Student: The target is RlmH, a 23S rRNA methyltransferase from Galactobacillus timonensis: MIRIISCGRLKEKWMREGIAEYMKRIMPYEKIEMVEVDDEPAPQTNSDAENQQVKKIEGERLLRQIKPQEYVILLDLAGKEMDSIAFSGMLSDLHAHGCSRIDFVIGGSLGVSPDLIHRADYRWKLSVNTFPHTLCRILVLEQIYRAHRILAHEPYHK

The starting nanobody, numbered sequentially rather than by an antibody scheme, is: QVQLQESGGGLVQAGGSLRLSCAASGRTSNMLMMGWFRQAPGKEREFVAAVTGLRGRTYYADSVKGRFTISRDNAKNTVFLQMNSLKPEDTAVYYCAGMSIDESSSVTAFRWYWGKGTQVTVSS

Predicted starting complex, target first:
């Protein structure tokens, strides 16, 4: 079972439809769930202290959704990149080693808290490029679907 | 939070037709998608057809295109699957499925809900 746990609610209807499409594609391979926690209002000033407090509050909300036994992949620009074949191999290895519950965690616009980094079992850099965190949800779903097509030896990844 | 009830399954001869229906109850206001999956004995559950709640777009598996038609009655939160030109390989348990957004005070979740299934048997 995979969960994608993200900070901030999707407002765009086309993104909600995109999420639904990928969840439909993934369902034959693996149970999948999307979970959104509330983001915190942006600070009025751009101070480091206020930004750290916002990240701390958002991090606590995300952590409340995570159980101690779950494997946590945190999306983090300071993390490690994987190509789609390496990513599929990681998912296969996790399942083979009894990690039946995998959480992908996507922070808010200000980034990830130290508490999230501490909890993470893997820090994943999705790309060197910057994307909105809402779009990152769809990109993660695409990589999960692609990984399952690779593992099933089905034509999709070229 | 969402409950799905299928009806209309049964036994039919090859070339015949059946109409399945699925009624959704509970928290149905945030249904993003409703549709049908099927599972034959010893096989994986497979996608059959779906309709989106936002734009009403329809999707079909290649194996059923041109033979099956999905429709939705938004007023009653019901989807229908009209199955024509049925073949023995269409024999399966047909599951209604709905994707819903479940909201609480601080958490929003996108979840699949499933019916109990209805048997469709196509004899040669």

How does it sit?

Tutor: It has no reliably predicted position on the target. Every structure and outcome here is computed, not measured.

Student: The first trial is Trp112Phe in CDR3, with no known contacts to go on. Is it predicted to be the better binder?

Tutor: No, predicted worse. Its placement remains uncertain, so the cause is unclear.

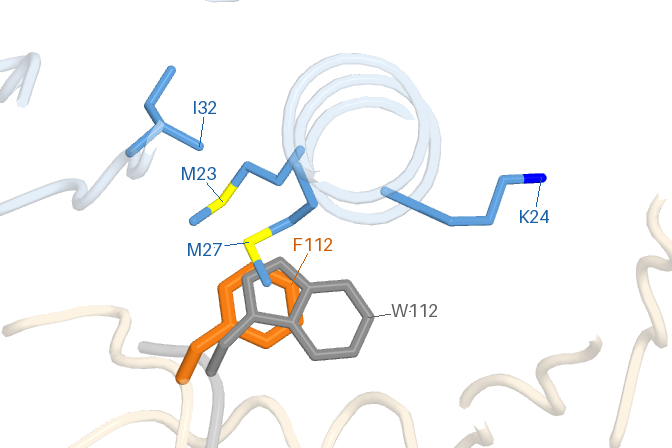
Trp112Phe near target Met23, Lys24 and Met27, with the old side chain gray, the new one orange and target residues blue. Throughout, dashed lines are the polar contacts of just the one model drawn; some don't hold up in repeat predictions, and the text doesn't count them.

Student: True or false: Phe110Leu with Arg111Asn, also in the unplaced CDR3, would outperform the start.

Tutor: False, it is predicted to underperform, again without a dependable pose to explain why.

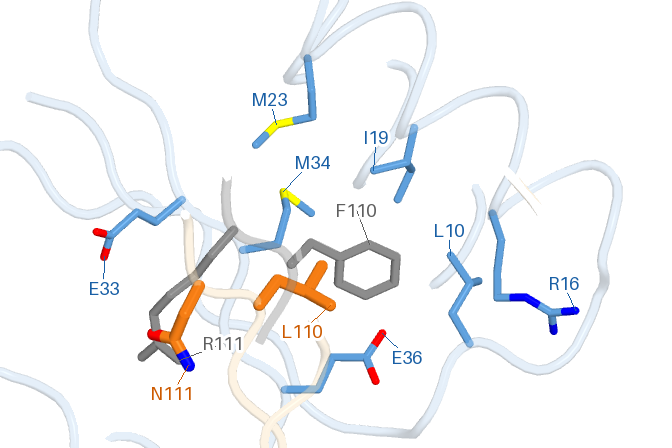
Phe110Leu and Arg111Asn near target Met23, Glu33, Met34 and Glu36.

Student: Is predicted binding gained or reduced with Val107Glu, in the same loop?

Tutor: Reduced. This variant finds no settled position either.

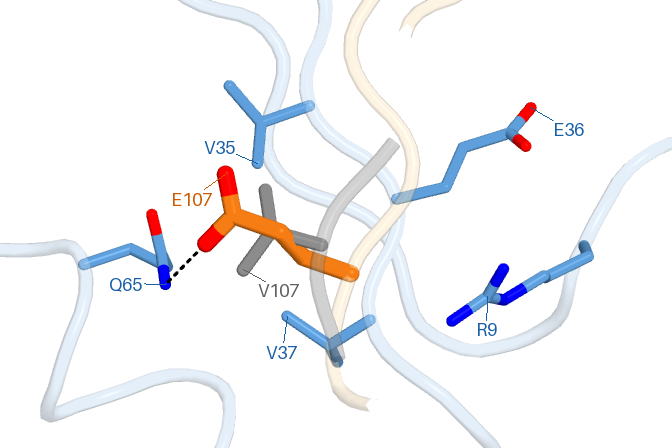
Val107Glu near target Arg9, Val37 and Gln65.

Student: Does Ala109Val, two residues along, make a stronger or weaker predicted binder?

Tutor: A far stronger one, and it becomes the running best. A definite pose appears, with Val109 against Val35 on a target strand. Branched valine favors extended backbone and adds nonpolar surface, probably helping CDR3 lie along that strand.

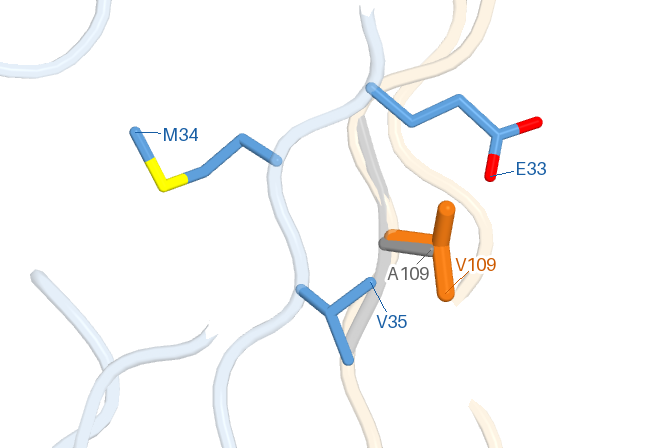
Ala109Val near target Glu33, Met34 and Val35.

Student: CDR2's Thr52 has no consistent contact, while Ser105's backbone hydrogen-bonds to target Arg9. Do Thr52Ser and Ser105Asp together impair predicted binding?

Tutor: No, they improve it, and both are kept. Their own contacts are unchanged, but the binder's Leu54 and Arg55 now meet Glu17 on a target helix, Arg55 through a salt bridge. CDR2 may sit better, though neither mutation can be credited alone.

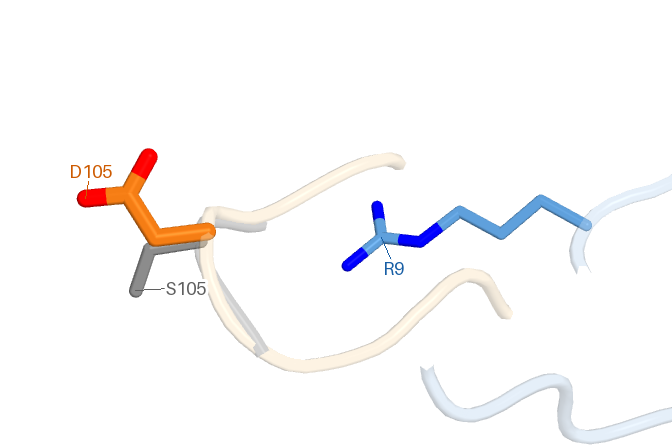
Ser105Asp beside target Arg9.

Student: Next come Tyr59Phe and Met99Lys. CDR2's Tyr59 grazes target Glu21 and Lys24; CDR3's Met99 rests on target Ala20 and Met23. Is this variant predicted better?

Tutor: No, far worse, with no reliable pose left. Burying lysine's charge against that nonpolar patch is a plausible cause, though two residues change.

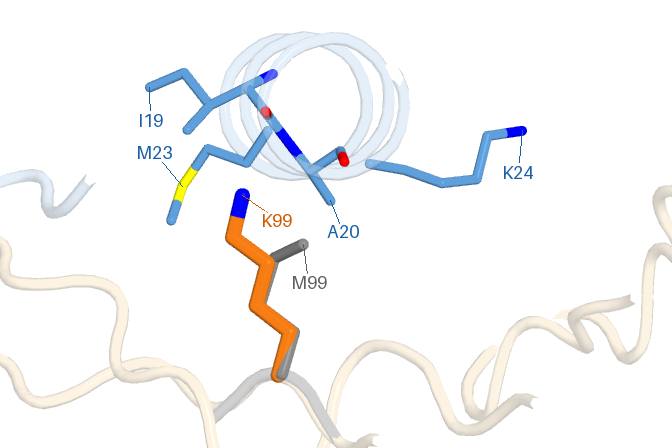
Met99Lys, laid onto the earlier design's pose, near target Ala20 and Met23.

Student: True or false: Met99Phe alone, at that patch, would outperform the running best.

Tutor: False, it is expected to underperform. Phe99 touches the same residues, but binder Leu32 leaves target Ala20 and binder Arg55 stops packing on target Glu17. A rigid ring perhaps fits less well than flexible methionine.

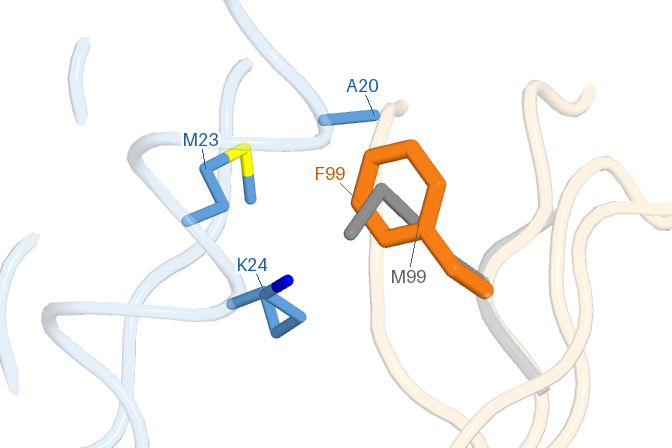
Met99Phe near target Ala20, Met23 and Lys24.

Student: Asp105's backbone bonds to target Arg9. Thr108 bonds to Arg9 too, and pairs backbones with target Glu36. Trp112 covers target Met23, Lys24 and Met27. Is predicted binding gained or reduced with Asp105Ser, Thr108Ser and Trp112Phe?

Tutor: Neither; it's about unchanged, so the running best stays. Both serines preserve the bonds, while Phe112 loses Lys24. Small effects could be cancelling.

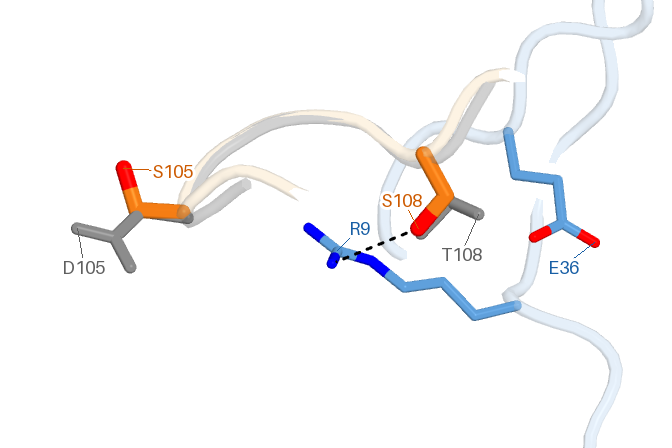
Thr108Ser and Asp105Ser near target Arg9 and Glu36.

Student: Arg111 forms a salt bridge with Glu33 on the target strand. Is Arg111Lys a stronger or weaker predicted binder?

Tutor: Weaker. Lysine still touches Glu33 but loses the bridge, and framework Phe37 leaves target Pro28. Arginine's reach and broad charged tip seem to matter beyond charge alone.

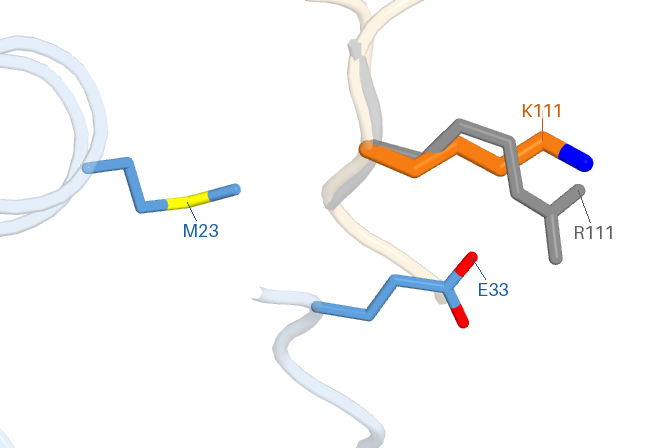
Arg111Lys near target Met23 and Glu33.

Student: Arg55 has its salt bridge with target Glu17. Does Arg55Ser impair predicted binding?

Tutor: No, it improves it, giving a new running best. Ser55 hydrogen-bonds to Glu17 through both backbone and side chain, and binder Leu54 gains target Arg16. The small residue probably lets CDR2 nestle closer to the helix.

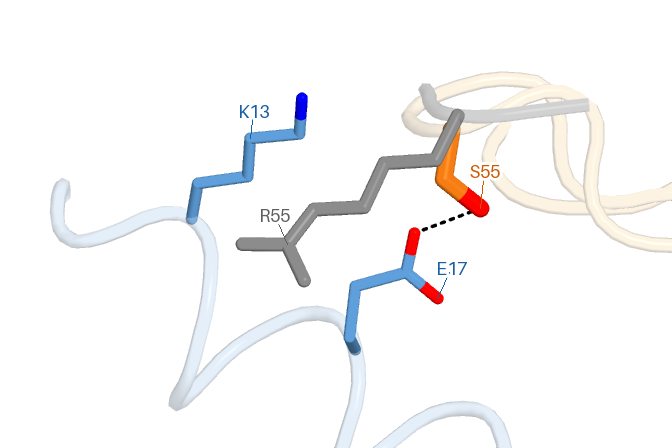
Arg55Ser near target Lys13 and Glu17.

Student: Val109 now touches target Glu33 and Val35. Trp112, over its usual patch, also hydrogen-bonds to the backbone of target Met23. Is Val109Ile with Trp112Phe predicted better?

Tutor: No, worse. Ile109 loses Glu33, and Phe112 keeps its packing but lacks the ring NH for that bond. Either loss could contribute.

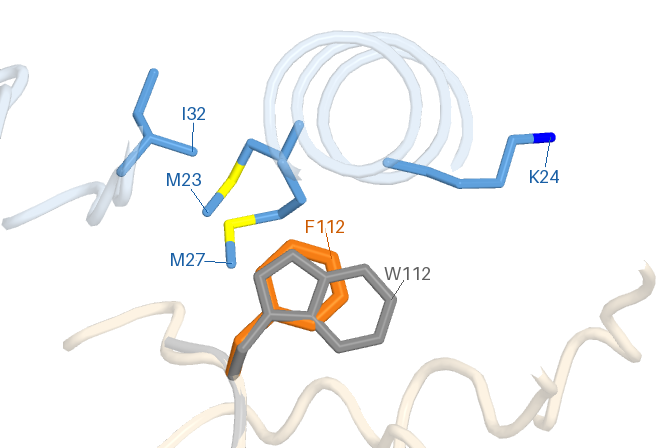
Trp112Phe near target Met23, Lys24 and Met27.

Student: Ser104's backbone bonds to target Arg9. True or false: Ser104Val would outperform the running best.

Tutor: False, they are predicted to roughly tie, so it isn't kept. Binder positions 104 and 105 let go of Arg9, and binder Glu103 and Phe110 lose target Arg16, Glu103's salt bridge included. Those contacts appear dispensable.

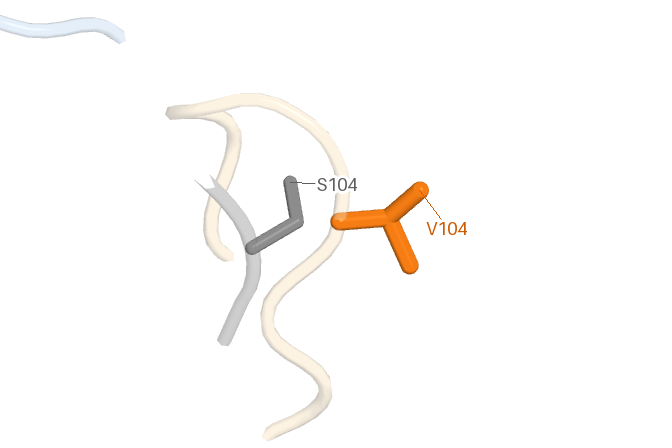
Ser104Val, with no target residue close enough to draw.

Student: Tyr59 skims target Glu17, Glu21 and Lys24, and Ser104 has its Arg9 bond. Is predicted binding gained or reduced with Tyr59Phe and Ser104Met?

Tutor: Neither, so the running best stands. Phe59 still skims Glu21 and Lys24, and Met104 only brushes Arg9. Binder Ser106 loses its Arg9 bond, and the same Arg16 contacts go. Since Phe59 is tolerated here, Met99Lys looks the likelier cause of the earlier collapse.

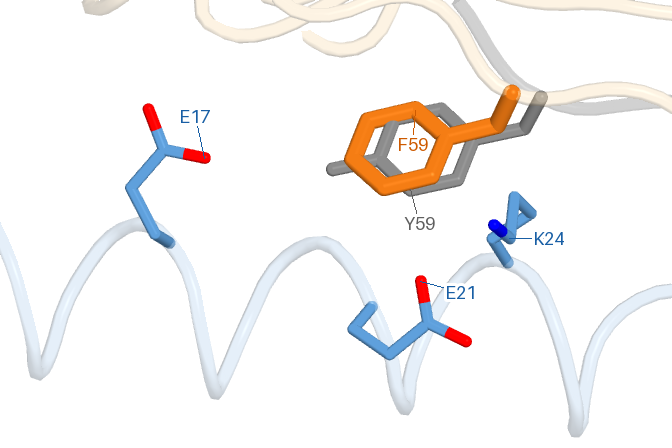
Tyr59Phe near target Glu17, Glu21 and Lys24.

Student: Trp112 lies across target Met23, Lys24 and Met27, with its backbone bond to Met23. Is Trp112Arg a stronger or weaker predicted binder?

Tutor: Far weaker, and the pose becomes uncertain. A positive charge probably suits neither the methionines nor the lysine, whereas phenylalanine at least keeps an aromatic face.

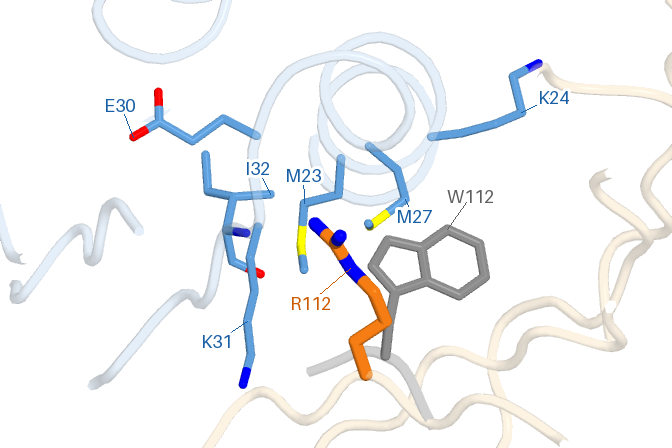
Trp112Arg, laid onto the earlier design's pose, near target Met23, Lys24 and Met27.

Student: Ser106's backbone also bonds to target Arg9. Does Ser106Asp impair predicted binding?

Tutor: No; it is left about intact, and the running best stays. The bond survives, presumably because it needs no particular side chain, and no salt bridge appears.

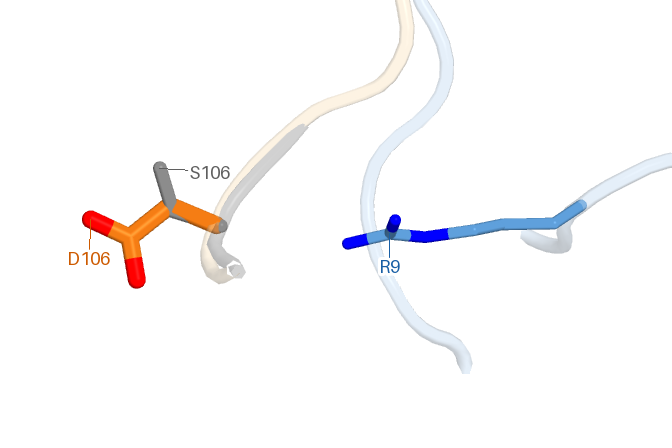
Ser106Asp beside target Arg9.

Student: Val107 touches target Gln65, and Thr108 bonds to target Arg9 and Glu36. Phe110 packs against target Arg16, Ile19, Met23, Met34 and Glu36, pairing backbones with Met34. Are Val107Tyr, Thr108Ser and Phe110Trp together predicted better?

Tutor: Yes, and all three carry forward. Tyr107 adds target Val37. Ser108 trades its Arg9 bond for another to Glu36, and Trp110 keeps phenylalanine's contacts while also hydrogen-bonding to Glu36. Binder Tyr59 now bonds to target Glu17 and packs on Lys24, although binder Leu32 loses target Ala20, and Ile101 and Glu103 lose target Arg16. Larger rings and extra bonds to the strand may explain the gain, but no mutation is isolated.

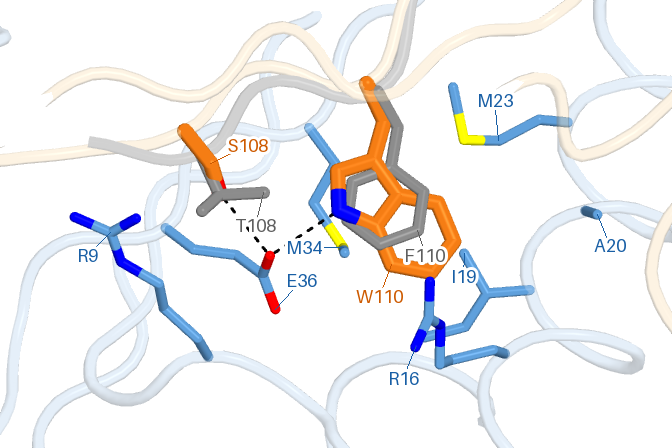
Phe110Trp and Thr108Ser near target Arg16, Ile19, Met23, Met34 and Glu36.

Student: Asp105's backbone bonds to target Arg9, and Val109 touches target Glu33 and Val35. True or false: Asp105Ser with Val109Ile would outperform the running best.

Tutor: False, the prediction is roughly a tie. Ser105 keeps the bond, and Ile109 holds Glu33 but loses Val35, so the extra bulk seems to add nothing.

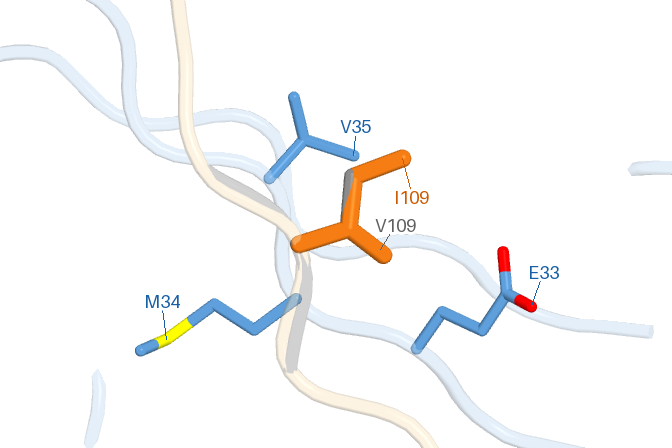
Val109Ile near target Glu33, Met34 and Val35.

Student: Which design is best overall?

Tutor: The one carrying Thr52Ser, Arg55Ser, Ser105Asp, Val107Tyr, Thr108Ser, Ala109Val and Phe110Trp. It is predicted to bind far better than the start, with a confidently modelled interface: QVQLQESGGGLVQAGGSLRLSCAASGRTSNMLMMGWFRQAPGKEREFVAAVSGLSGRTYYADSVKGRFTISRDNAKNTVFLQMNSLKPEDTAVYYCAGMSIDESDSYSVWRWYWGKGTQVTVSS

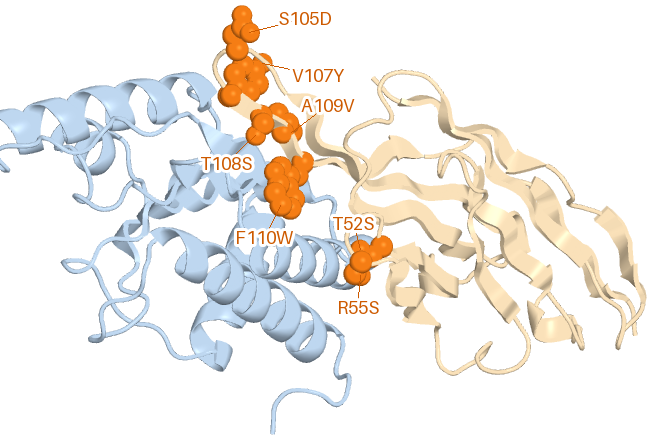
The final complex, target pale blue and binder pale orange, with side chains that differ from the start as orange spheres.

Student: What does this target want from a binder?

Tutor: The predictions favor a CDR3 that pairs with the target's strand, through the backbones of binder 108 and 110 against Glu36 and Met34. They favor valine at 109, a large aromatic at 110 between strand and helix, and arginine at 111 for target Glu33.

On the target's helical face, they favor flexible, nonpolar Met99 over Ala20 and Met23, and Trp112 over Lys24 and Met27, with framework Phe37, Phe47 and Trp114 extending the cover. Binder Ser52, Ser55 and Tyr59 supply hydrogen bonds to target Glu17. Binder positions 104 to 106, near target Arg9, are more forgiving.

They argue against positive charge at 99 or 112, a ring at 99, lysine at 111, arginine at 55 and shrinking 109 back to alanine.